# Fitting a minibinder to the helices and strand of a fungal reductase

A surface that mixes oily side chains, charges and exposed backbone poses a chemical problem: a binder must cover the nonpolar parts without depriving the polar groups of partners. Here that surface belongs to NADPH-dependent 1-acyldihydroxyacetone phosphate reductase from Hypocreomycetidae, possibly a single domain of it. All structures and effects on binding are computed, not measured.

Target sequence: MGIPANKKTVLITGCTPGGIGHALAREFHAKGLHVIATARRPEVLKDLSDLGLTTLPLDVTNAESIATCKKDVAELTGGRLDFLVNNA

Starting minibinder: MNPKEVAKKLGATLVEMNEYDPDVFDVLLKVNKKFDRPAVAHIPNASKEQAREILERLKKNYGVRLDSVIILSPDSPLMLTSDGEIEELRN

Computed backbone of the complex, before any changes:
Amino acid sequence: MGIPANKKTVLITGCTPGGIGHALAREFHAKGLHVIATARRPEVLKDLSDLGLTTLPLDVTNAESIATCKKDVAELTGGRLDFLVNNA
Amino acid sequence: MNPKEVAKKLGATLVEMNEYDPDVFDVLLKVNKKFDRPAVAHIPNASKEQAREILERLKKNYGVRLDSVIILSPDSPLMLTSDGEIEELRN
């Protein structure tokens, strides 16, 4: 009866609405992947978080922001990230 | 060859993956086509032969409309052109 829950995780940088990263986030989620979508201000990603996606702040120009995001992702995934979309 | 610099030069979306995943690639190609942006995949564990097999499968599934798909492996980058050729991007 059990369904194998072997979902893979994708981290997407630059998911501001209207861009390709936001579109990828929605499509990966629809395909059943665990999506971590990022933006400088994650409040702009409310539509994604309402759908159940994980959202995190990330400023790719800020080393402290990158380090914090890396730590949060590691905690969320147990240190495993299957795919990284570098869009920012 | 630096995958980030290749993607930046081409205006492409860069995806990093350890192993080829056809479902991920399917999404990547679908969305990138809508935005008219090429895609670059960096698959460090893929041999040249594995990369060629992936591109042949993509060509079979999507035809010649995948002229912006580039697979970067440690040994050589391969590109599927609009003519349906699989070529080394740089030697």
């Amino acid at each position: 009866m059990g369904i194998p829950a072997n979902k893979k995780t994708v981290l997407i940088t630059g998911c501001t609405p209207g861009g390709i990263g936001h579109a990828l986030a929605r499509e990966f989620h629809a395909k059943g992947l665990h999506v971590i979508a990022t933006a400088r201000r994650p409040e702009v990603l409310k539509d994604l978080s309402d759908l159940g996606l994980t959202t995190l702040p990330l400023d790719v120009t800020n080393a402290e922001s990158i380090a914090t995001c890396k730590k949060d992702v590691a905690e969320l995934t147990g240190g495993r990230l299957d795919f990284l979309v570098n869009n920012a | 060859m630096n995958p980030k610099e290749v993607a930046k030069k081409l205006g492409a979306t860069l995806v990093e993956m350890n192993e080829y995943d056809p479902d991920v690639f399917d999404v990547l190609l679908k969305v990138n086509k809508k935005f008219d942006r090429p895609a670059v995949a960096h698959i460090p564990n893929a041999s040249k032969e594995q990369a060629r097999e992936i591109l042949e499968r993509l060509k079979k599934n999507y035809g010649v409309r995948l002229d912006s798909v580039i697979i970067l492996s440690p040994d050589s980058p391969l590109m599927l052109t609009s003519d349906g050729e699989i070529e080394e991007l740089r030697n």

Initially, the binder's first strand pairs with the target's strand at Leu84 and Asn86, while its second helix lies against target residues from Gly19 to Lys31. Every substitution is in the binder, and each mutant is built from and compared with the template, the best design so far.

## Val24→Gln, Val31→Leu, Asn32→Leu

This mutant ranks far lower and is discarded. All three positions lie on the second helix. Polar Gln24 loses target Phe28, Leu31 loses target Ile20 and Ala23, and Leu32 merely keeps target Ile20. Salt bridges to target Glu27 and Lys31 also vanish, suggesting a poorly seated helix.

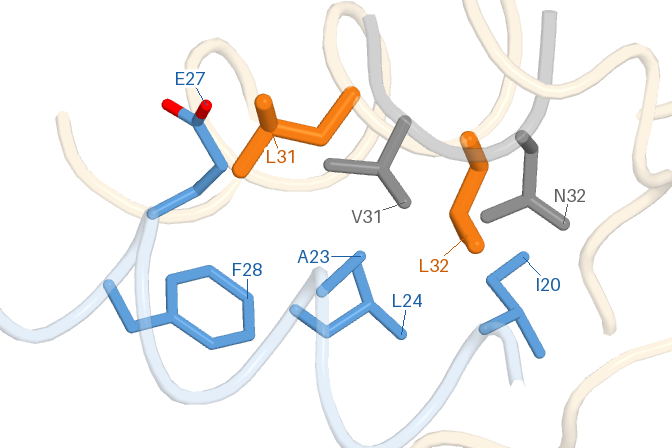
Val31→Leu and Asn32→Leu near target Ile20, Ala23, Leu24 and Glu27, with old side chains gray, new ones orange and target residues blue. In every panel, a dashed line is a polar contact in that particular model; the text follows the consensus of the predictions, so the two can differ.

## Leu14→Arg, Glu16→Met, Val31→Leu, Phe35→Tyr

These substitutions are predicted to destabilize the complex greatly, so the template stays. Strand residues Arg14 and Met16 keep their backbone hydrogen bonds, and helix residues Leu31 and Tyr35 keep their partners, leaving the drop unexplained by contacts. Leu31, shared with the previous mutant, is one suspect.

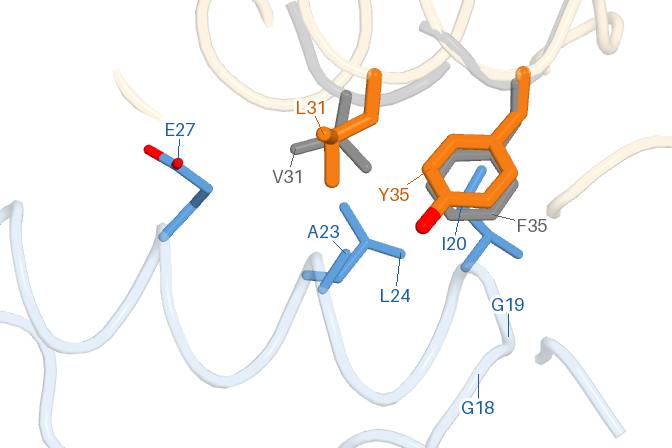
Val31→Leu and Phe35→Tyr beside target Gly19, Ile20, Ala23, Leu24 and Glu27.

## Asn32→Phe, Lys48→Leu, Asp67→Arg, Asn91→Asp

The mutant ranks higher and becomes the template. Asn32 touched only target Ile20, whereas the Phe32 ring also reaches target Leu24, plausibly covering more nonpolar surface. Binder Thr13 gains a hydrogen bond to target Asn87, although binder Asp26 loses its salt bridge. The other substitutions make no steady target contact, but Phe32 cannot be credited alone.

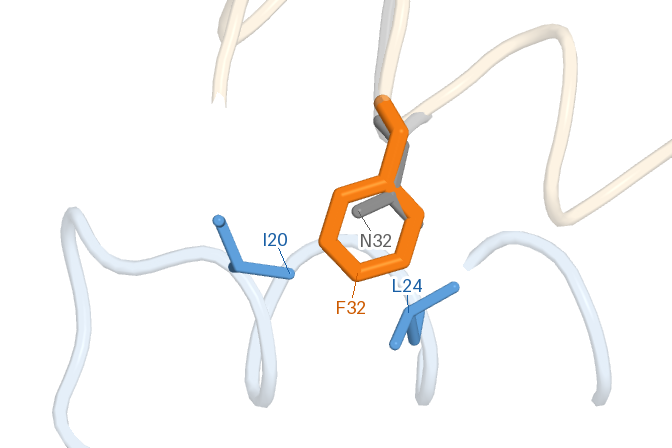
Asn32→Phe beside target Ile20 and Leu24.

## Ala51→Ile, Arg52→Lys, Ser68→Ala

The result ranks better, and all three substitutions carry forward. They sit on the third helix and third strand, without steady target contact. Binder Asn18 nevertheless gains a backbone hydrogen bond to target Asp82, extending the strand pairing, perhaps through an adjustment of the binder's own packing.

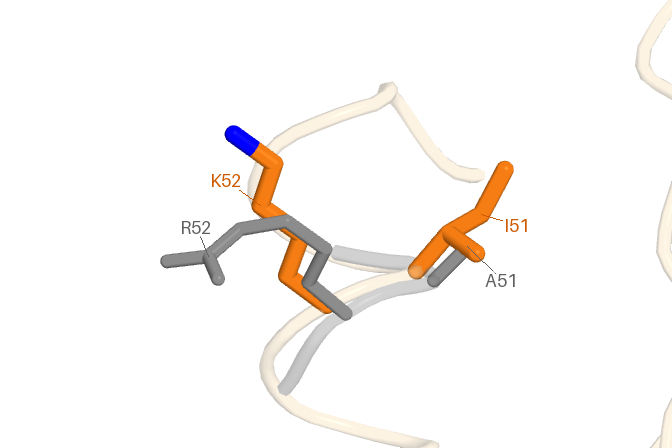
Ala51→Ile and Arg52→Lys, with no target residue close enough to draw.

## Asp23→Asn, Val27→Pro, Phe35→Gln, Arg37→Tyr

This combination ranks far worse and is dropped; no reliable binding arrangement emerges. In the template's second helix, Val27 rests against target Glu27, Phe28 and Lys31, and Phe35 covers target Gly19, Ile20 and Ala23. Proline may distort that helix, while glutamine removes a nonpolar ring. Positions 23 and 37 had only peripheral contacts.

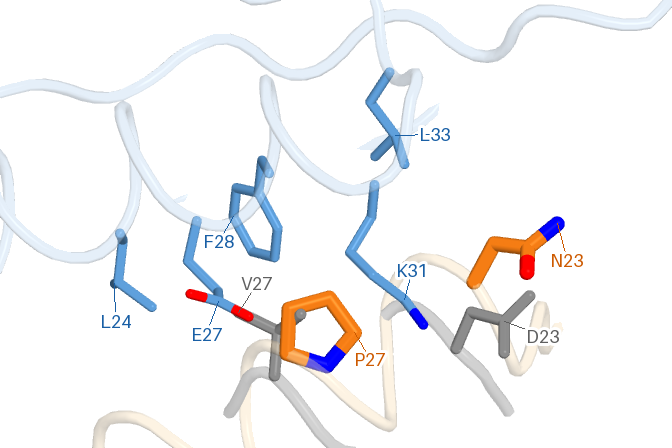
Val27→Pro and Asp23→Asn near target Glu27, Phe28 and Lys31.

## Glu19→Ser, Val27→Thr, Phe35→Tyr

The ranking is about unchanged, and the template stands. Thr27, shaped like valine but more polar, keeps only target Phe28. Tyr35 loses target Gly19 but still covers Ile20 and Ala23, so the added hydroxyl seems tolerable. Loop position 19 only grazes the target before and after.

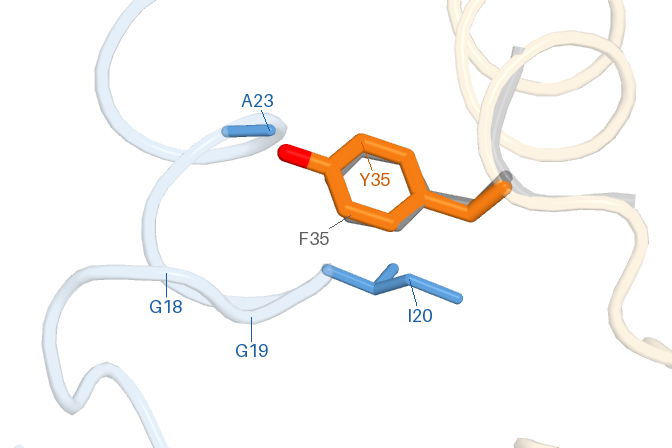
Phe35→Tyr beside target Gly18, Gly19, Ile20 and Ala23.

## Arg37→Glu, Lys52→Arg, Asp91→Asn

These substitutions leave the ranking essentially level and are not kept. Loop residue Arg37 lay against target Ile20, which the shorter, oppositely charged Glu37 only brushes, suggesting that this contact matters little. The other two restore starting residues away from the interface.

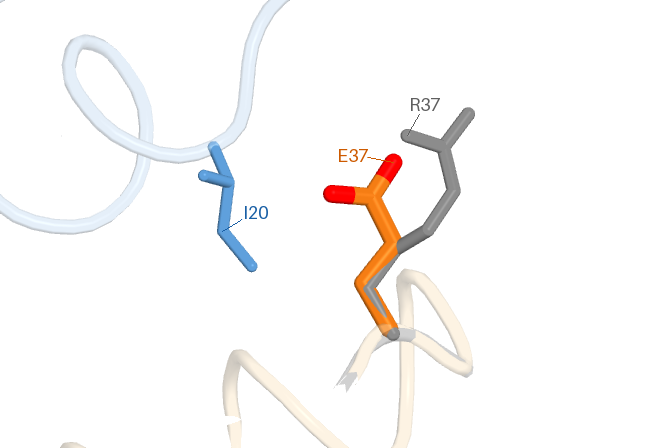
Arg37→Glu beside target Ile20.

## Leu14→Ala, Asp21→His, Val24→Lys, Leu28→Phe

The mutant ranks far lower, cannot be placed dependably on the target and is discarded. His21 removes the loop's negative charge that paired with target Lys8, while Lys24 puts a positive charge where valine met target Phe28, Leu33 and Phe83. Either could be costly, as could shrinking strand position 14 or enlarging helix position 28.

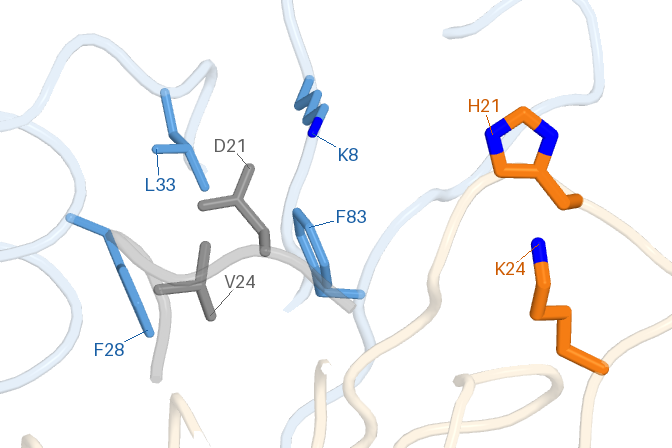
Val24→Lys and Asp21→His, laid onto the template's pose, near target Lys8, Phe28, Leu33 and Phe83.

## Leu14→Tyr, Val24→Tyr, Val31→Asn

Together these are predicted to destabilize the complex, and the template is retained. Tyr14 adds packing against target Leu84 and Asn86, Tyr24 reaches target Lys31, and Asn31 hydrogen-bonds to target Glu27. However, binder Asp21 loses target Lys8 and Phe83, possibly displaced by the bulky Tyr24. Extra contacts need not improve a design.

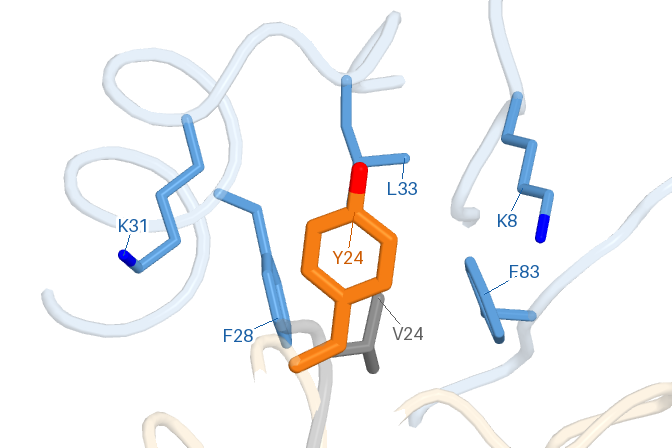
Val24→Tyr among target Lys8, Phe28, Lys31, Leu33 and Phe83.

## Thr13→Tyr, Glu16→Val, Val27→Glu

This mutant ranks much worse, with no credible placement, and is set aside. On the strand, a large ring replaces the threonine that hydrogen-bonded to target Asn87, and valine replaces the glutamate paired with target Leu84. On the helix, the new glutamate would face target Phe28 and Glu27, risking charge burial and repulsion.

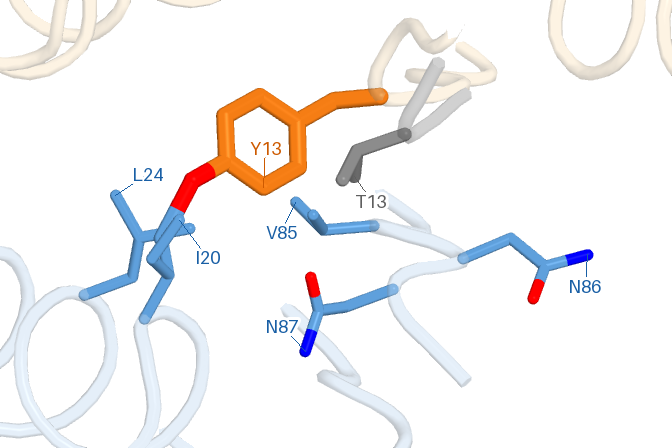
Thr13→Tyr near target Val85, Asn86 and Asn87.

## Val15→Gln, Glu16→Leu, Lys30→Tyr, Phe35→Trp

The ranking falls far lower, so the template remains. The modelled complex is too uncertain to show new contacts. Gln15 makes the strand's contact with target Val85 polar, Leu16 alters the neighboring paired position, and Tyr30 cannot reproduce the helix's salt bridge to target Glu27. Trp35 may be too bulky beside target Gly19.

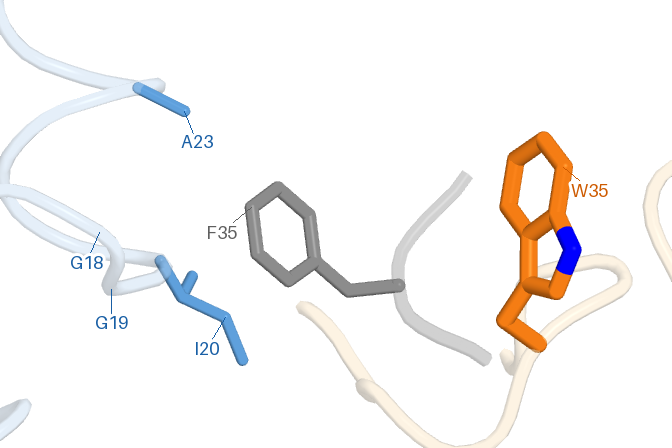
Phe35→Trp, laid onto the template's pose, near target Gly19, Ile20 and Ala23.

## Val15→Asn, Glu16→Asp, Met17→Phe, Phe35→Trp

A large destabilization is predicted, and the mutant is dropped. The strand slips along its partner: position 16 pairs with target Asn86 instead of Leu84, and position 17 meets target Val85 instead of Phe83. Asn15 makes only glancing contacts, and Trp35 loses target Ala23. The original side chains probably help set the strand's register.

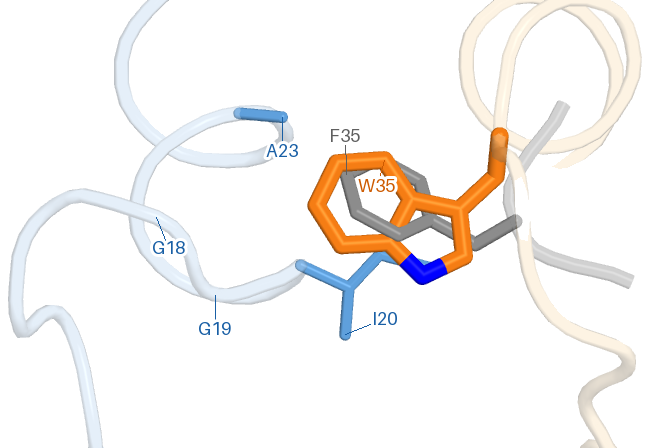
Phe35→Trp beside target Gly18, Gly19, Ile20 and Ala23.

## Lys59→Ile, Ile71→Gln, Pro77→Tyr

This set is predicted to stabilize the complex and becomes the template. The positions, on the third helix and the third and fourth strands, make no steady target contact. Yet binder Glu19 gains a salt bridge to target Lys8, and binder Asn18 now nestles against target Asp82. Any influence is presumably indirect.

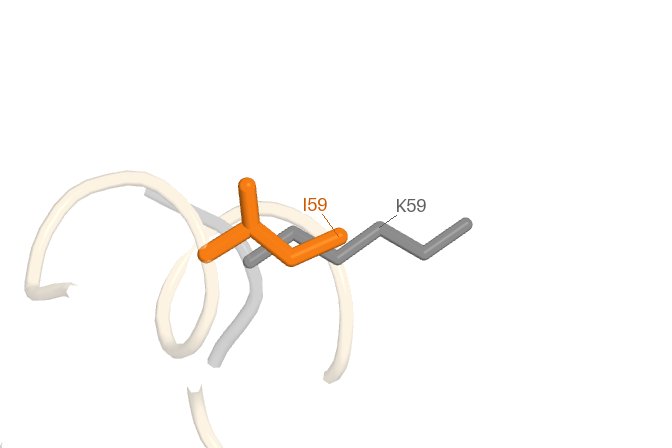
Lys59→Ile, with no target residue close enough to draw.

## Val24→Ile, Val27→Ala, Leu28→Pro

The mutant ranks far worse and is not kept. Ile24 adds target Leu33 to its partners, but the smaller Ala27 loses target Glu27. Pro28 touches target Phe28 yet removes a backbone hydrogen-bond donor within the second helix, a likely source of strain. Binder Asp21 also loses contact with target Phe83.

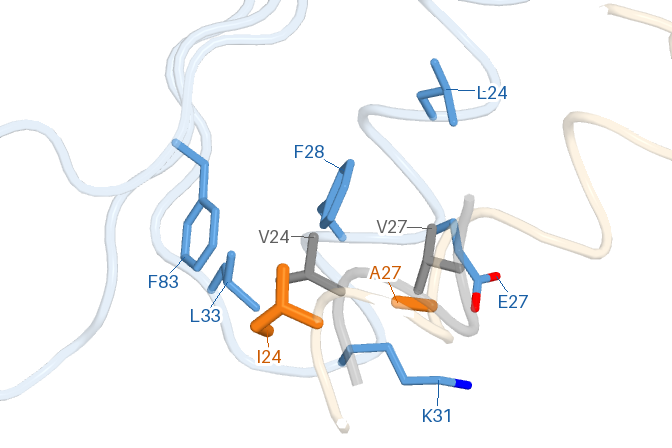
Val24→Ile and Val27→Ala near target Glu27, Phe28, Lys31, Leu33 and Phe83.

## Met17→Ala, Val27→Ile, Leu28→Val

These substitutions rank lower, leaving the template in place. Ala17 still touches target Phe83, Ile27 keeps valine's partners, and Val28 remains marginal, so the contacts explain little. Alanine may simply cover less of the target's ring than methionine does.

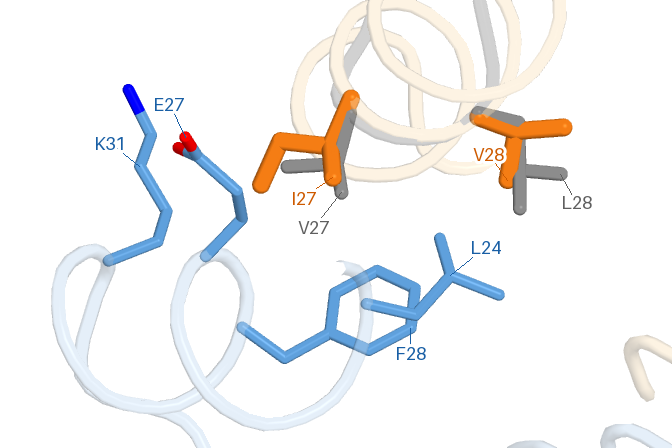
Val27→Ile and Leu28→Val near target Leu24, Glu27, Phe28 and Lys31.

## Glu19→Val, Leu28→Val, Phe35→Trp

Here the ranking is far worse, no trustworthy arrangement appears, and the template stays. Val19 cannot form the loop's salt bridge with target Lys8, and Val28 shortens a side chain that only grazed the target. Trp35 again accompanies a steep fall, consistent with crowding, though it is never tested alone.

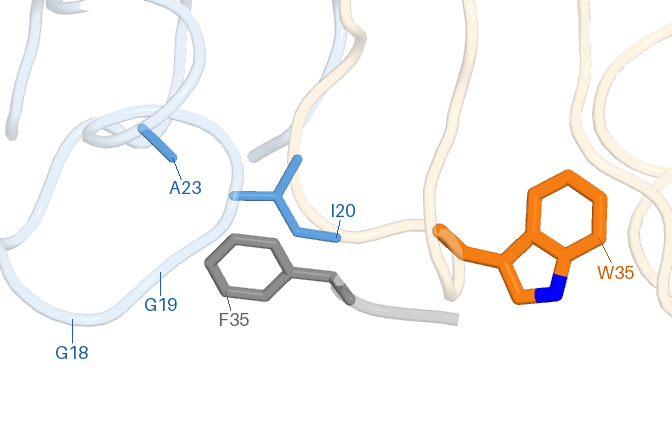
Phe35→Trp, laid onto the template's pose, beside target Gly18, Gly19, Ile20 and Ala23.

## Leu14→Ile, Asp21→Tyr, Phe32→Tyr, Phe35→Ile

The mutant is predicted to destabilize the complex severely and is discarded. Ile14 preserves strand pairing, but Tyr21 trades the salt bridge with target Lys8 for packing, and binder Glu19 loses its bridge too. Tyr32 and Ile35 retain only target Ile20. Charge pairing and nonpolar coverage thus shrink together, and either may matter.

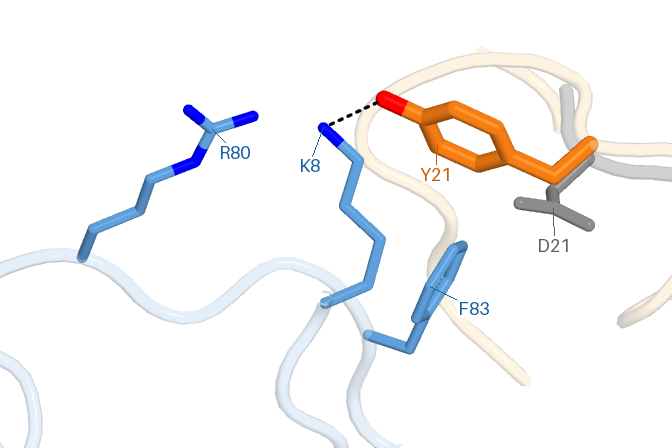
Asp21→Tyr beside target Lys8, Arg80 and Phe83.

## What this target asks of a binder

The best design is the template produced by Lys59→Ile, Ile71→Gln and Pro77→Tyr. It also carries Phe32, Leu48, Ile51, Lys52, Arg67, Ala68 and Asp91, and ranks far higher than the start, with a confidently predicted interface.

Final sequence: MNPKEVAKKLGATLVEMNEYDPDVFDVLLKVFKKFDRPAVAHIPNASLEQIKEILERLIKNYGVRLRAVIQLSPDSYLMLTSDGEIEELRD

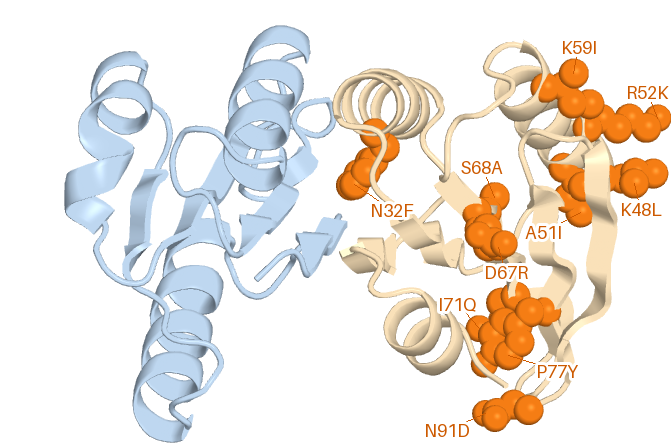
The final complex, with the target pale blue, the binder pale orange and side chains that differ from the start as orange spheres.

The predictions favor backbone pairing from binder Leu14, Glu16 and Asn18 to target Asn86, Leu84 and Asp82. Alongside it, small polar Thr13 meets target Asn87, and nonpolar Val15 and Met17 cover target Val85 and Phe83. Acidic binder residues at 19 and 21 complement target Lys8, as binder Lys30 does target Glu27.

On the binder's second helix, the predictions favor compact valines at 24, 27 and 31 against the face bearing target Leu24 and Phe28. Phenylalanines at 32 and 35 flank target Ile20, with tyrosine apparently tolerated at 35. Positions outside the interface also merit attention.

Because substitutions always come in groups, the warnings are inferences. The predictions argue against proline within this helix, charges at 24 or 27, leucine at 31, tryptophan at 35, polar residues at 15, and replacing Glu16 or Asp21.